# Tuning a nanobody against bacterial Hsp90

The target sequence, attributed to the bacterial chaperone Hsp90 and possibly only part of that protein, was: MDTKLLVEKTRELMASQTCCAEAKEAAQRFLDAVGTAAEKEETEKYLAELEEDIVTVDGLISFARSDAGKAHFGEETAAGIAAHGEEIKAAGAKYCDCPACAIVAEILGK

The starting binder, a nanobody of 114 residues, was: QVQLVESGGGLVQAGGSLRLSCAASGSTSGIIGYGWYRQAPGKQRELVAAILGIHAATYADSVKGRFTLSRDNAKNTVYLQMNSLKPEDTAVYYCNVFDGREYWGQGTQVTVSS

Computed backbone of the complex, before any changes:
Amino acid sequence: MDTKLLVEKTRELMASQTCCAEAKEAAQRFLDAVGTAAEKEETEKYLAELEEDIVTVDGLISFARSDAGKAHFGEETAAGIAAHGEEIKAAGAKYCDCPACAIVAEILGK
Amino acid sequence: QVQLVESGGGLVQAGGSLRLSCAASGSTSGIIGYGWYRQAPGKQRELVAAILGIHAATYADSVKGRFTLSRDNAKNTVYLQMNSLKPEDTAVYYCNVFDGREYWGQGTQVTVSS
Repeated sequence: MDTKLLVEKTRELMASQTCCAEAKEAAQRFLDAVGTAAEKEETEKYLAELEEDIVTVDGLISFARSDAGKAHFGEETAAGIAAHGEEIKAAGAKYCDCPACAIVAEILGK
Repeated sequence: QVQLVESGGGLVQAGGSLRLSCAASGSTSGIIGYGWYRQAPGKQRELVAAILGIHAATYADSVKGRFTLSRDNAKNTVYLQMNSLKPEDTAVYYCNVFDGREYWGQGTQVTVSS
């Protein structure tokens, strides 16, 4: 992915309601480094952060069914998320399809 | 197996700040979620803050704007920055991580005096 497209997708990620603060911070450092001597290093750090943060469909399902996931989403919502995860997994998805995860998968070429 | 070591609890006056740490060790490569829970005497354990991968952190309403969950993936450590502490925040705080199973720390006492 060329730098211009990566910048564009990164701004979309940062605007996403589901994106965590750490990913937004890494994204902002990457954007600030574009066109500077730090660009290569900050790009590598940013992509590494995204690789650590992307959620697999299996991870989503197992979390939504755990006590932690039920506390996080509420029991009814967690059950809906687990059912949705199974649905997209059966359709061939490997990653969570929320707005943030979808953009991250595109950036990482997944 | 994952082992958790919590630190940073203690006694603080109302309006003060504390930073809790939870370092994970062992088979940590599969961890996708981190959380902080608390339990006050005579109450049920409640979620304080949690994060799953890329997803935005979730906070209990009672701590929004005062507490910040952060993580350092390189150190397998999650933090809870607690600002503007109130006596109502007095509890044992537990770290929780998720890798397909849930793991719990031993708990660290936070006491906020008036």

Residues are numbered sequentially along each chain, without an antibody numbering scheme. Every structure and binding outcome described here was computed, and none was measured.

The site was mostly helical, with loops at target residues 17–20, 54–55 and 96–98. In the starting model, the binder's CDR2 lay against these loops, forming backbone hydrogen bonds with target Thr18, Cys20 and Asp53. The stretch from target Gly59 to His72 met all three CDRs and the binder's framework residues Tyr37 and Leu47. Elsewhere in the framework, binder Arg71 formed a salt bridge with target Asp53.

## Trial 1: Glu102→Tyr

Taken on its own, Glu102→Tyr in the binder's CDR3 appeared to disfavor predicted binding strongly. The glutamate had rested against target Asp67 and Ala68 and hydrogen-bonded to their backbone, despite the aspartate's like charge. The variant could not be placed reliably on the target. Tyrosine removed the charge conflict, but presumably could not replace the carboxylate as a backbone partner.

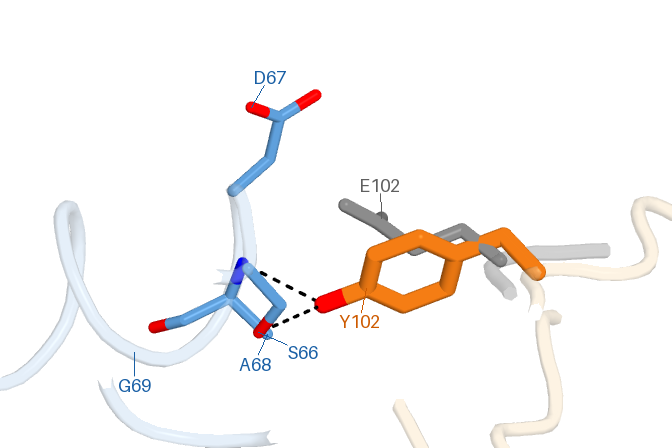
Binder Glu102→Tyr near target Asp67 and Ala68, with the old side chain gray, the new one orange and target residues blue. These views use one predicted model apiece and draw its polar contacts as dashes; some don't hold up in repeat predictions, and the text doesn't count them.

## Trial 2: Gly53→Ser

According to the structural model, Gly53→Ser in CDR2 greatly decreased binding. The binder's glycine had only grazed target Cys20, Asp53 and Val55, and the serine variant yielded no trustworthy complex. Glycine permits close approaches and backbone angles that other residues resist, and either might have mattered here.

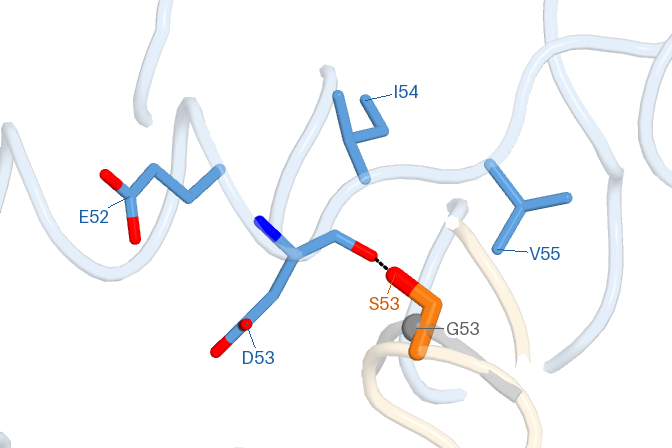
Binder Gly53→Ser beside target Asp53 and Val55.

## Trial 3: Leu52→Lys

With Leu52→Lys, also in CDR2, predicted binding came out much weaker than for the best design so far, still the starting sequence. Leucine had made a nonpolar contact with target Phe63. With lysine, the binder's position became uncertain, plausibly because a charged group was costly to bury in this hydrophobic spot.

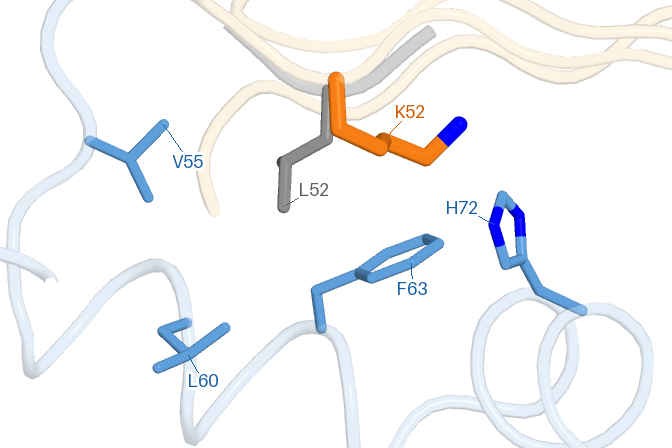
Binder Leu52→Lys among target Val55, Leu60, Phe63 and His72.

## Trial 4: Leu52→Gly

Edited by Leu52→Gly, the binder was expected to hold the target far less strongly. Glycine left no side chain to meet target Phe63, and no dependable binding mode emerged. Together with the lysine result, this suggested that the position needed some nonpolar bulk, although a more flexible backbone could also have contributed.

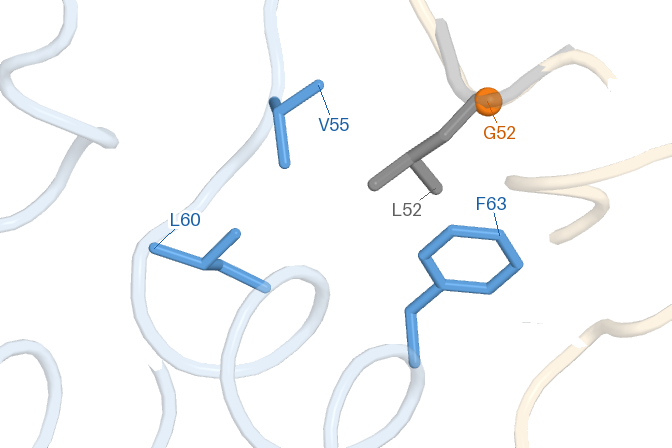
Binder Leu52→Gly near target Val55, Leu60 and Phe63.

## Trial 5: Phe98→Trp

The Phe98→Trp change in CDR3 seemed to hurt predicted binding. The binder's phenylalanine had lain against target Ser62, Phe63 and Ser66, whereas the tryptophan variant's placement was doubtful. Its larger ring system may have fitted this surface poorly, despite remaining aromatic.

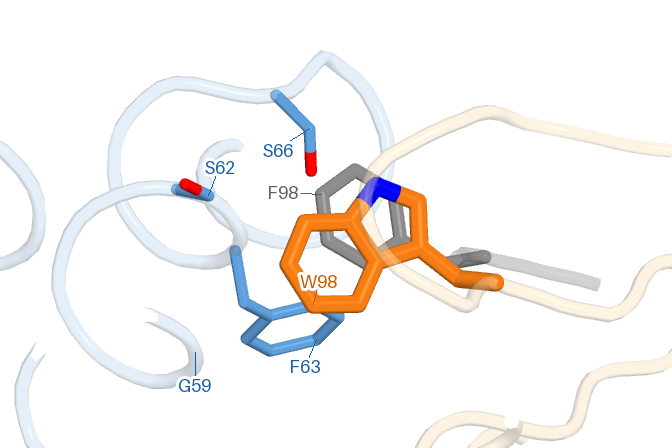
Binder Phe98→Trp facing target Gly59, Ser62, Phe63 and Ser66.

## Trial 6: Asn96→Phe

Carrying Asn96→Phe in CDR3, the binder was essentially unchanged in predicted binding. Asparagine had just brushed target Ala68; phenylalanine packed against it, and binder Leu47 gained contact with target His72. However, binder Tyr37 left target Ala71, and binder Glu102 lost its contact and hydrogen bond with target Asp67. Gains and losses apparently cancelled, and the mutation was not kept.

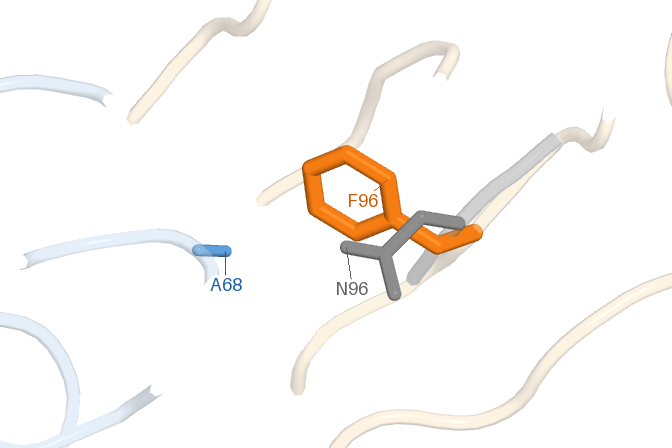
Binder Asn96→Phe next to target Ala68.

## Trial 7: Leu52→Val

By itself, Leu52→Val appeared to be binding-neutral in the prediction. Valine preserved the contact with target Phe63, though binder His55 no longer reached target Val55. Set beside lysine and glycine, this suggested that an aliphatic side chain mattered more than its exact length. Leucine stayed in the design.

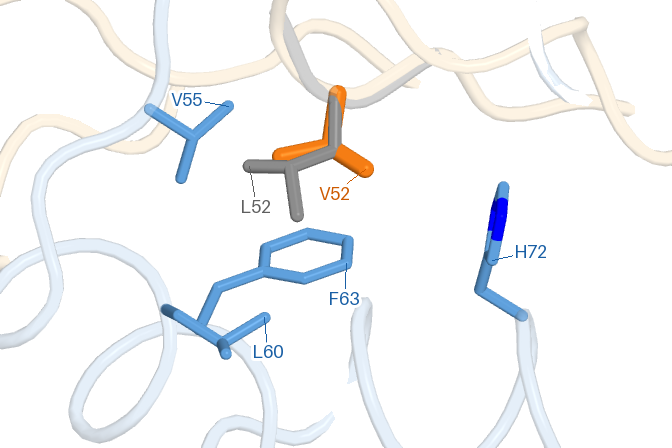
Binder Leu52→Val among target Val55, Leu60, Phe63 and His72.

## Trial 8: Glu102→His

The model indicated that Glu102→His decreased binding. No clear arrangement emerged to replace the glutamate's hydrogen bonds to the backbone of target Asp67 and Ala68. Histidine can form hydrogen bonds too, but its neutral ring was probably a poor substitute for a flexible, charged acceptor.

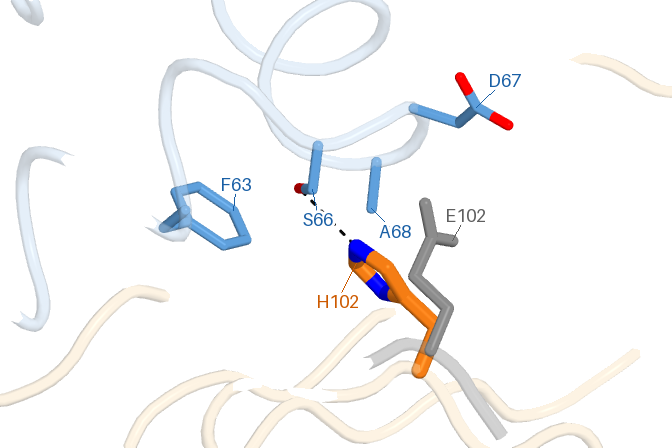
Binder Glu102→His near target Phe63, Ser66, Asp67 and Ala68.

## Trial 9: Gly53→Asp

With Gly53→Asp, computed binding came out far weaker than for the best design so far. The glycine's light touch gave way to a complex too uncertain to interpret. Repulsion from the target's own Asp53 was possible, but neutral serine had also fared badly, pointing more toward limited room or backbone strain.

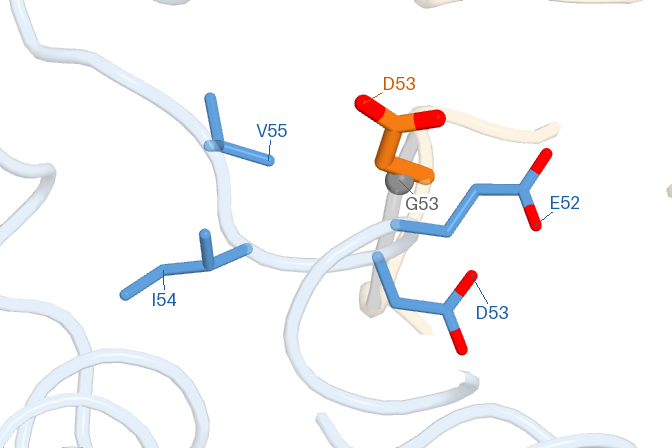
Binder Gly53→Asp near target Glu52, Asp53, Ile54 and Val55.

## Trial 10: Thr58→Arg

Once edited by Thr58→Arg in CDR2, the binder was predicted to bind more strongly. Threonine had hydrogen-bonded to target His72; arginine bonded to that residue's backbone and also packed against it. Binder Tyr37 gained contact and a hydrogen bond with target Ala68, while binder Ile32 shifted from target Gly59 to Asp53. Hydrogen bonds from binder Arg71 to target Glu22 and from binder Asn73 to target Asp53 disappeared.

The added packing on the histidine may have helped, though the wider rearrangement made the cause uncertain. This became the best design so far.

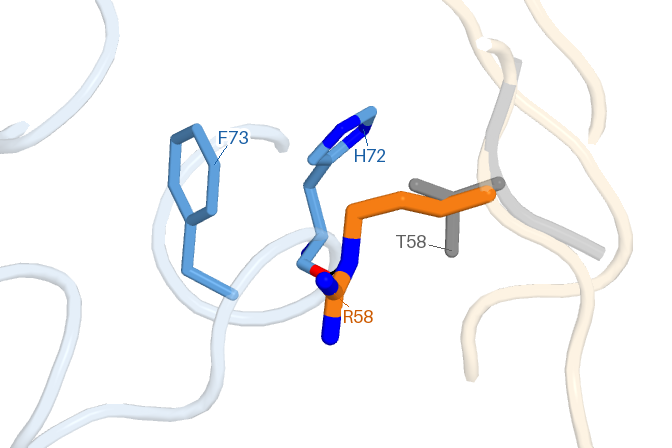
Binder Thr58→Arg beside target His72 and Phe73.

## Trial 11: Glu102→Lys

On the Arg58 design, the Glu102→Lys change seemed to hurt predicted binding severely. Glutamate had touched target Ser66 and Asp67 and kept its hydrogen bonds to the backbone of Asp67 and Ala68. The lysine variant found no convincing position. A positive charge might look attractive beside Asp67, but lysine's ammonium group cannot accept hydrogen bonds from backbone amides, which was probably the glutamate's job.

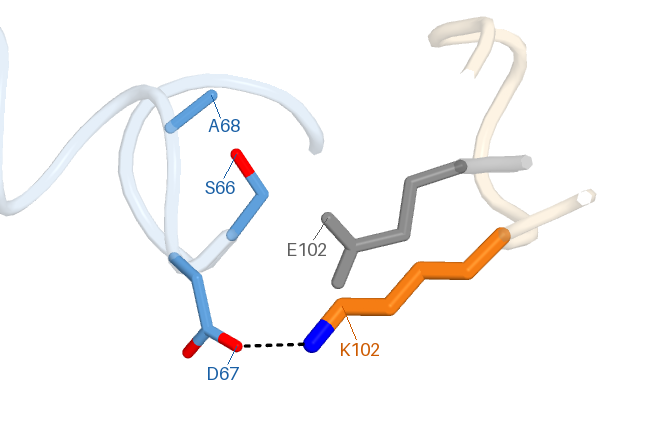
Binder Glu102→Lys near target Ser66, Asp67 and Ala68.

## Trial 12: Ile54→Leu

Carrying Ile54→Leu in CDR2, the binder was about level with the best design so far in predicted binding. Leucine retained the backbone hydrogen bonds to target Cys20 and Asp53 and the packing against Asp53, Ala100, Cys101 and Val104, but gave up Cys19 and Ala23. Binder Ala56 gained contact with target Thr18, while binder His55 lost target Cys98. This largely nonpolar pocket seemed to accept either isomer, and the mutation was not retained here.

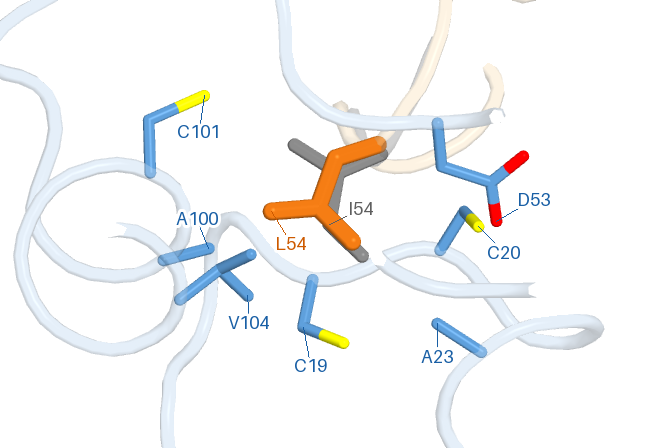
Binder Ile54→Leu among target Cys19, Cys20, Ala23, Asp53, Ala100, Cys101 and Val104.

## Trial 13: Glu102→His

Tried alone on the Arg58 design, Glu102→His appeared to disfavor predicted binding heavily. As before, exchanging the carboxylate that held the backbone of target Asp67 and Ala68 left the complex poorly defined. The improvement at binder position 58 evidently could not compensate.

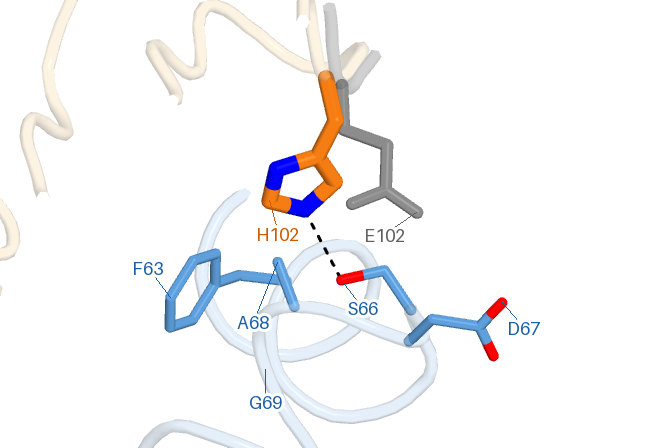
Binder Glu102→His near target Ser66, Asp67, Ala68 and Gly69.

## Trial 14: Arg58→Val

According to the model, Arg58→Val increased binding. Valine kept the packing against target His72 without arginine's hydrogen bond. Binder Ile32 returned from target Asp53 to Gly59, binder Arg71 recovered its hydrogen bond to target Glu22, and binder Phe98 regained target Ser66. Binder Tyr37 lost its interactions with target Ala68.

A hydrogen bond from position 58 thus looked dispensable. Valine resembles the original threonine with a methyl in place of the hydroxyl, and perhaps offered nonpolar contact without a long, flexible chain. It was carried forward as the best design so far.

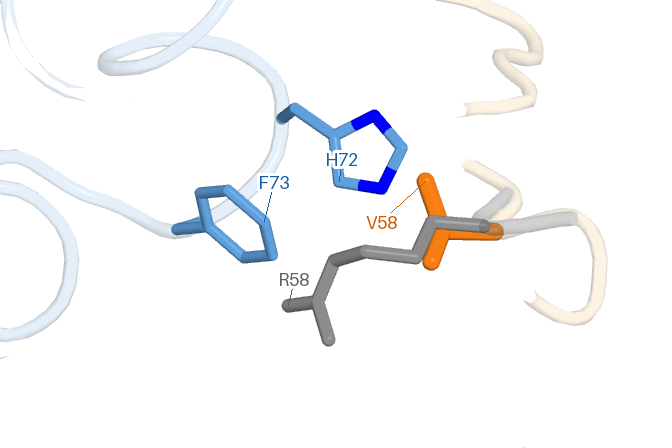
Binder Arg58→Val beside target His72 and Phe73.

## Trial 15: Phe98→His

With Phe98→His, modelled binding came out much weaker than for the Val58 design. Histidine still touched target Ser62 and Phe63 but missed Ser66. Binder His55 lost target Val55, while binder Tyr37 gained contact and a hydrogen bond with target Ala68. These modest shifts hardly explained so large a drop. Since tryptophan had also done worse, the surface probably preferred both the size and the nonpolar character of a phenyl ring.

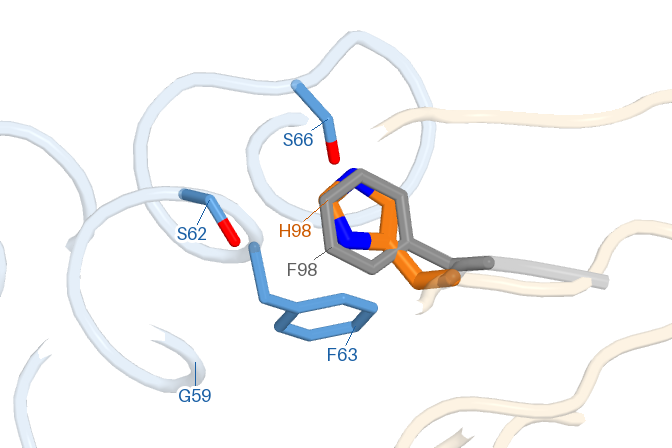
Binder Phe98→His facing target Gly59, Ser62, Phe63 and Ser66.

## Trial 16: Gly53→His

Given Gly53→His, the binder was expected to bind far less strongly. Where glycine had skimmed target Cys20, Asp53 and Val55, histidine allowed no credible placement. Small, acidic and aromatic replacements had now all been heavily penalized, suggesting that having a side chain at all was the difficulty.

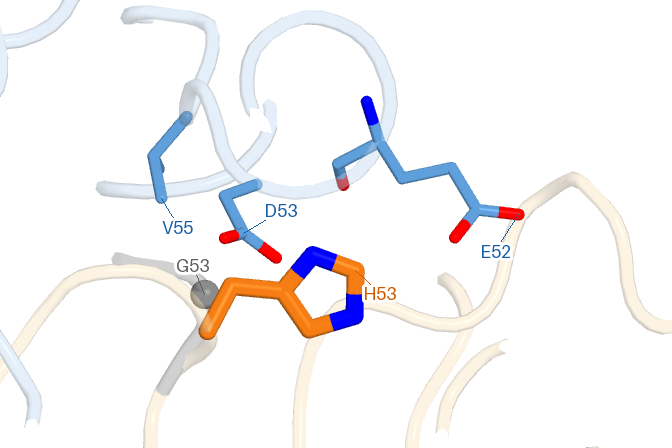
Binder Gly53→His near target Glu52, Asp53 and Val55.

## Trial 17: Glu102→Tyr

In the Val58 design, the Glu102→Tyr change seemed to do great harm to predicted binding. Glutamate had again been bonded to the backbone of target Asp67 and Ala68, and the tyrosine variant again lacked a reliable orientation. The apparent need for that carboxylate had persisted with threonine, arginine and valine at binder position 58.

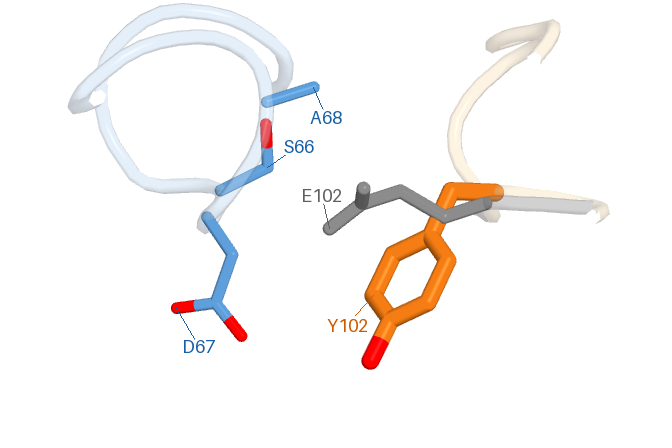
Binder Glu102→Tyr, laid onto the earlier design's pose, near target Ser66, Asp67 and Ala68.

## Trial 18: Val58→Lys

Carrying Val58→Lys, the binder was impaired in predicted binding relative to the best design so far. Lysine kept the contact with target His72 and added a hydrogen bond to its backbone, much as arginine had. Both ranked below valine, so that bond may not have repaid the cost of ordering and partly desolvating a long, charged side chain.

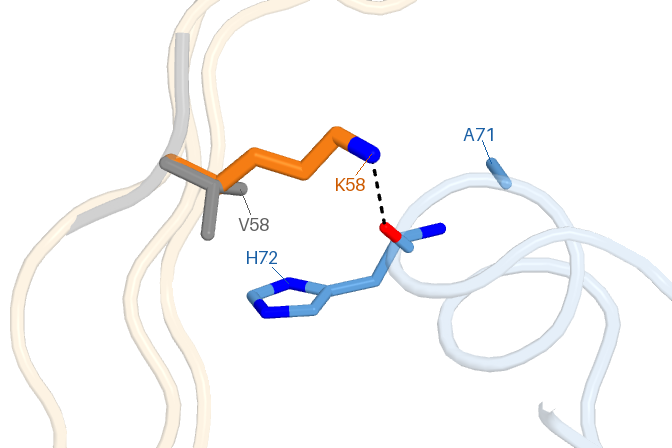
Binder Val58→Lys beside target Ala71 and His72.

## Trial 19: Ile54→Leu

Introduced alone into the Val58 design, Ile54→Leu appeared to favor predicted binding. Leucine again kept the backbone hydrogen bonds to target Cys20 and Asp53 and packed against Asp53, Ala100, Cys101 and Val104, releasing Cys19 and Ala23. Binder His55 lost contact with target Val55. These contacts did not explain the gain. The mutation had been neutral alongside Arg58, so its value may have depended on the rest of CDR2. This time it was kept.

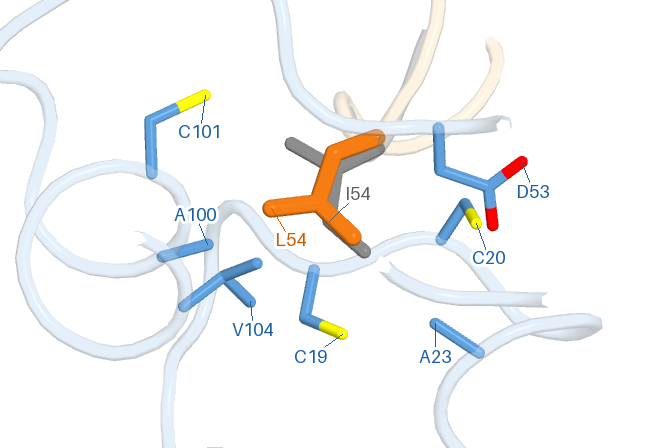
Binder Ile54→Leu in the pocket of target Cys19, Cys20, Ala23, Asp53, Ala100, Cys101 and Val104.

## The final design and what the target favors

The best design overall came from trial 19, with the sequence: QVQLVESGGGLVQAGGSLRLSCAASGSTSGIIGYGWYRQAPGKQRELVAAILGLHAAVYADSVKGRFTLSRDNAKNTVYLQMNSLKPEDTAVYYCNVFDGREYWGQGTQVTVSS

It differed from the start only by Ile54→Leu and Thr58→Val. Its predicted binding was far stronger, and its interface was modelled with confidence.

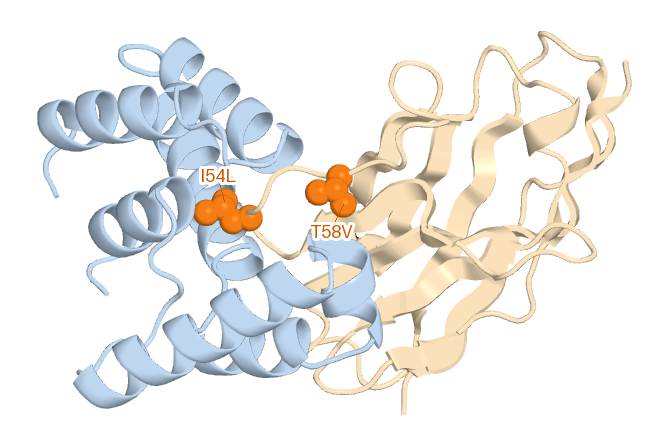
The whole final complex, with the target pale blue, the binder pale orange and the mutated side chains, Leu54 and Val58, as orange spheres.

The predictions favored a CDR2 that pairs its backbone with target Thr18, Cys20 and Asp53 and presents aliphatic side chains. That meant leucine or valine at binder position 52 against target Phe63, leucine at 54 against target Ala100, Cys101 and Val104, and valine at 58 against target His72. In CDR3 they favored Phe98 against target Ser62, Phe63 and Ser66, and Glu102 on the backbone of target Asp67 and Ala68. Binder Arg71, which formed salt bridges with target Glu22 and Asp53 in the final model, was never varied, so its importance remained untested.

The predictions argued against adding a side chain at binder Gly53, placing lysine or glycine at 52, and exchanging the ring at 98 for a larger or more polar one. They also argued against replacing Glu102 merely because an aspartate lay nearby. At position 58, they preferred compact nonpolar packing to a long, charged side chain, even one that supplied an extra hydrogen bond.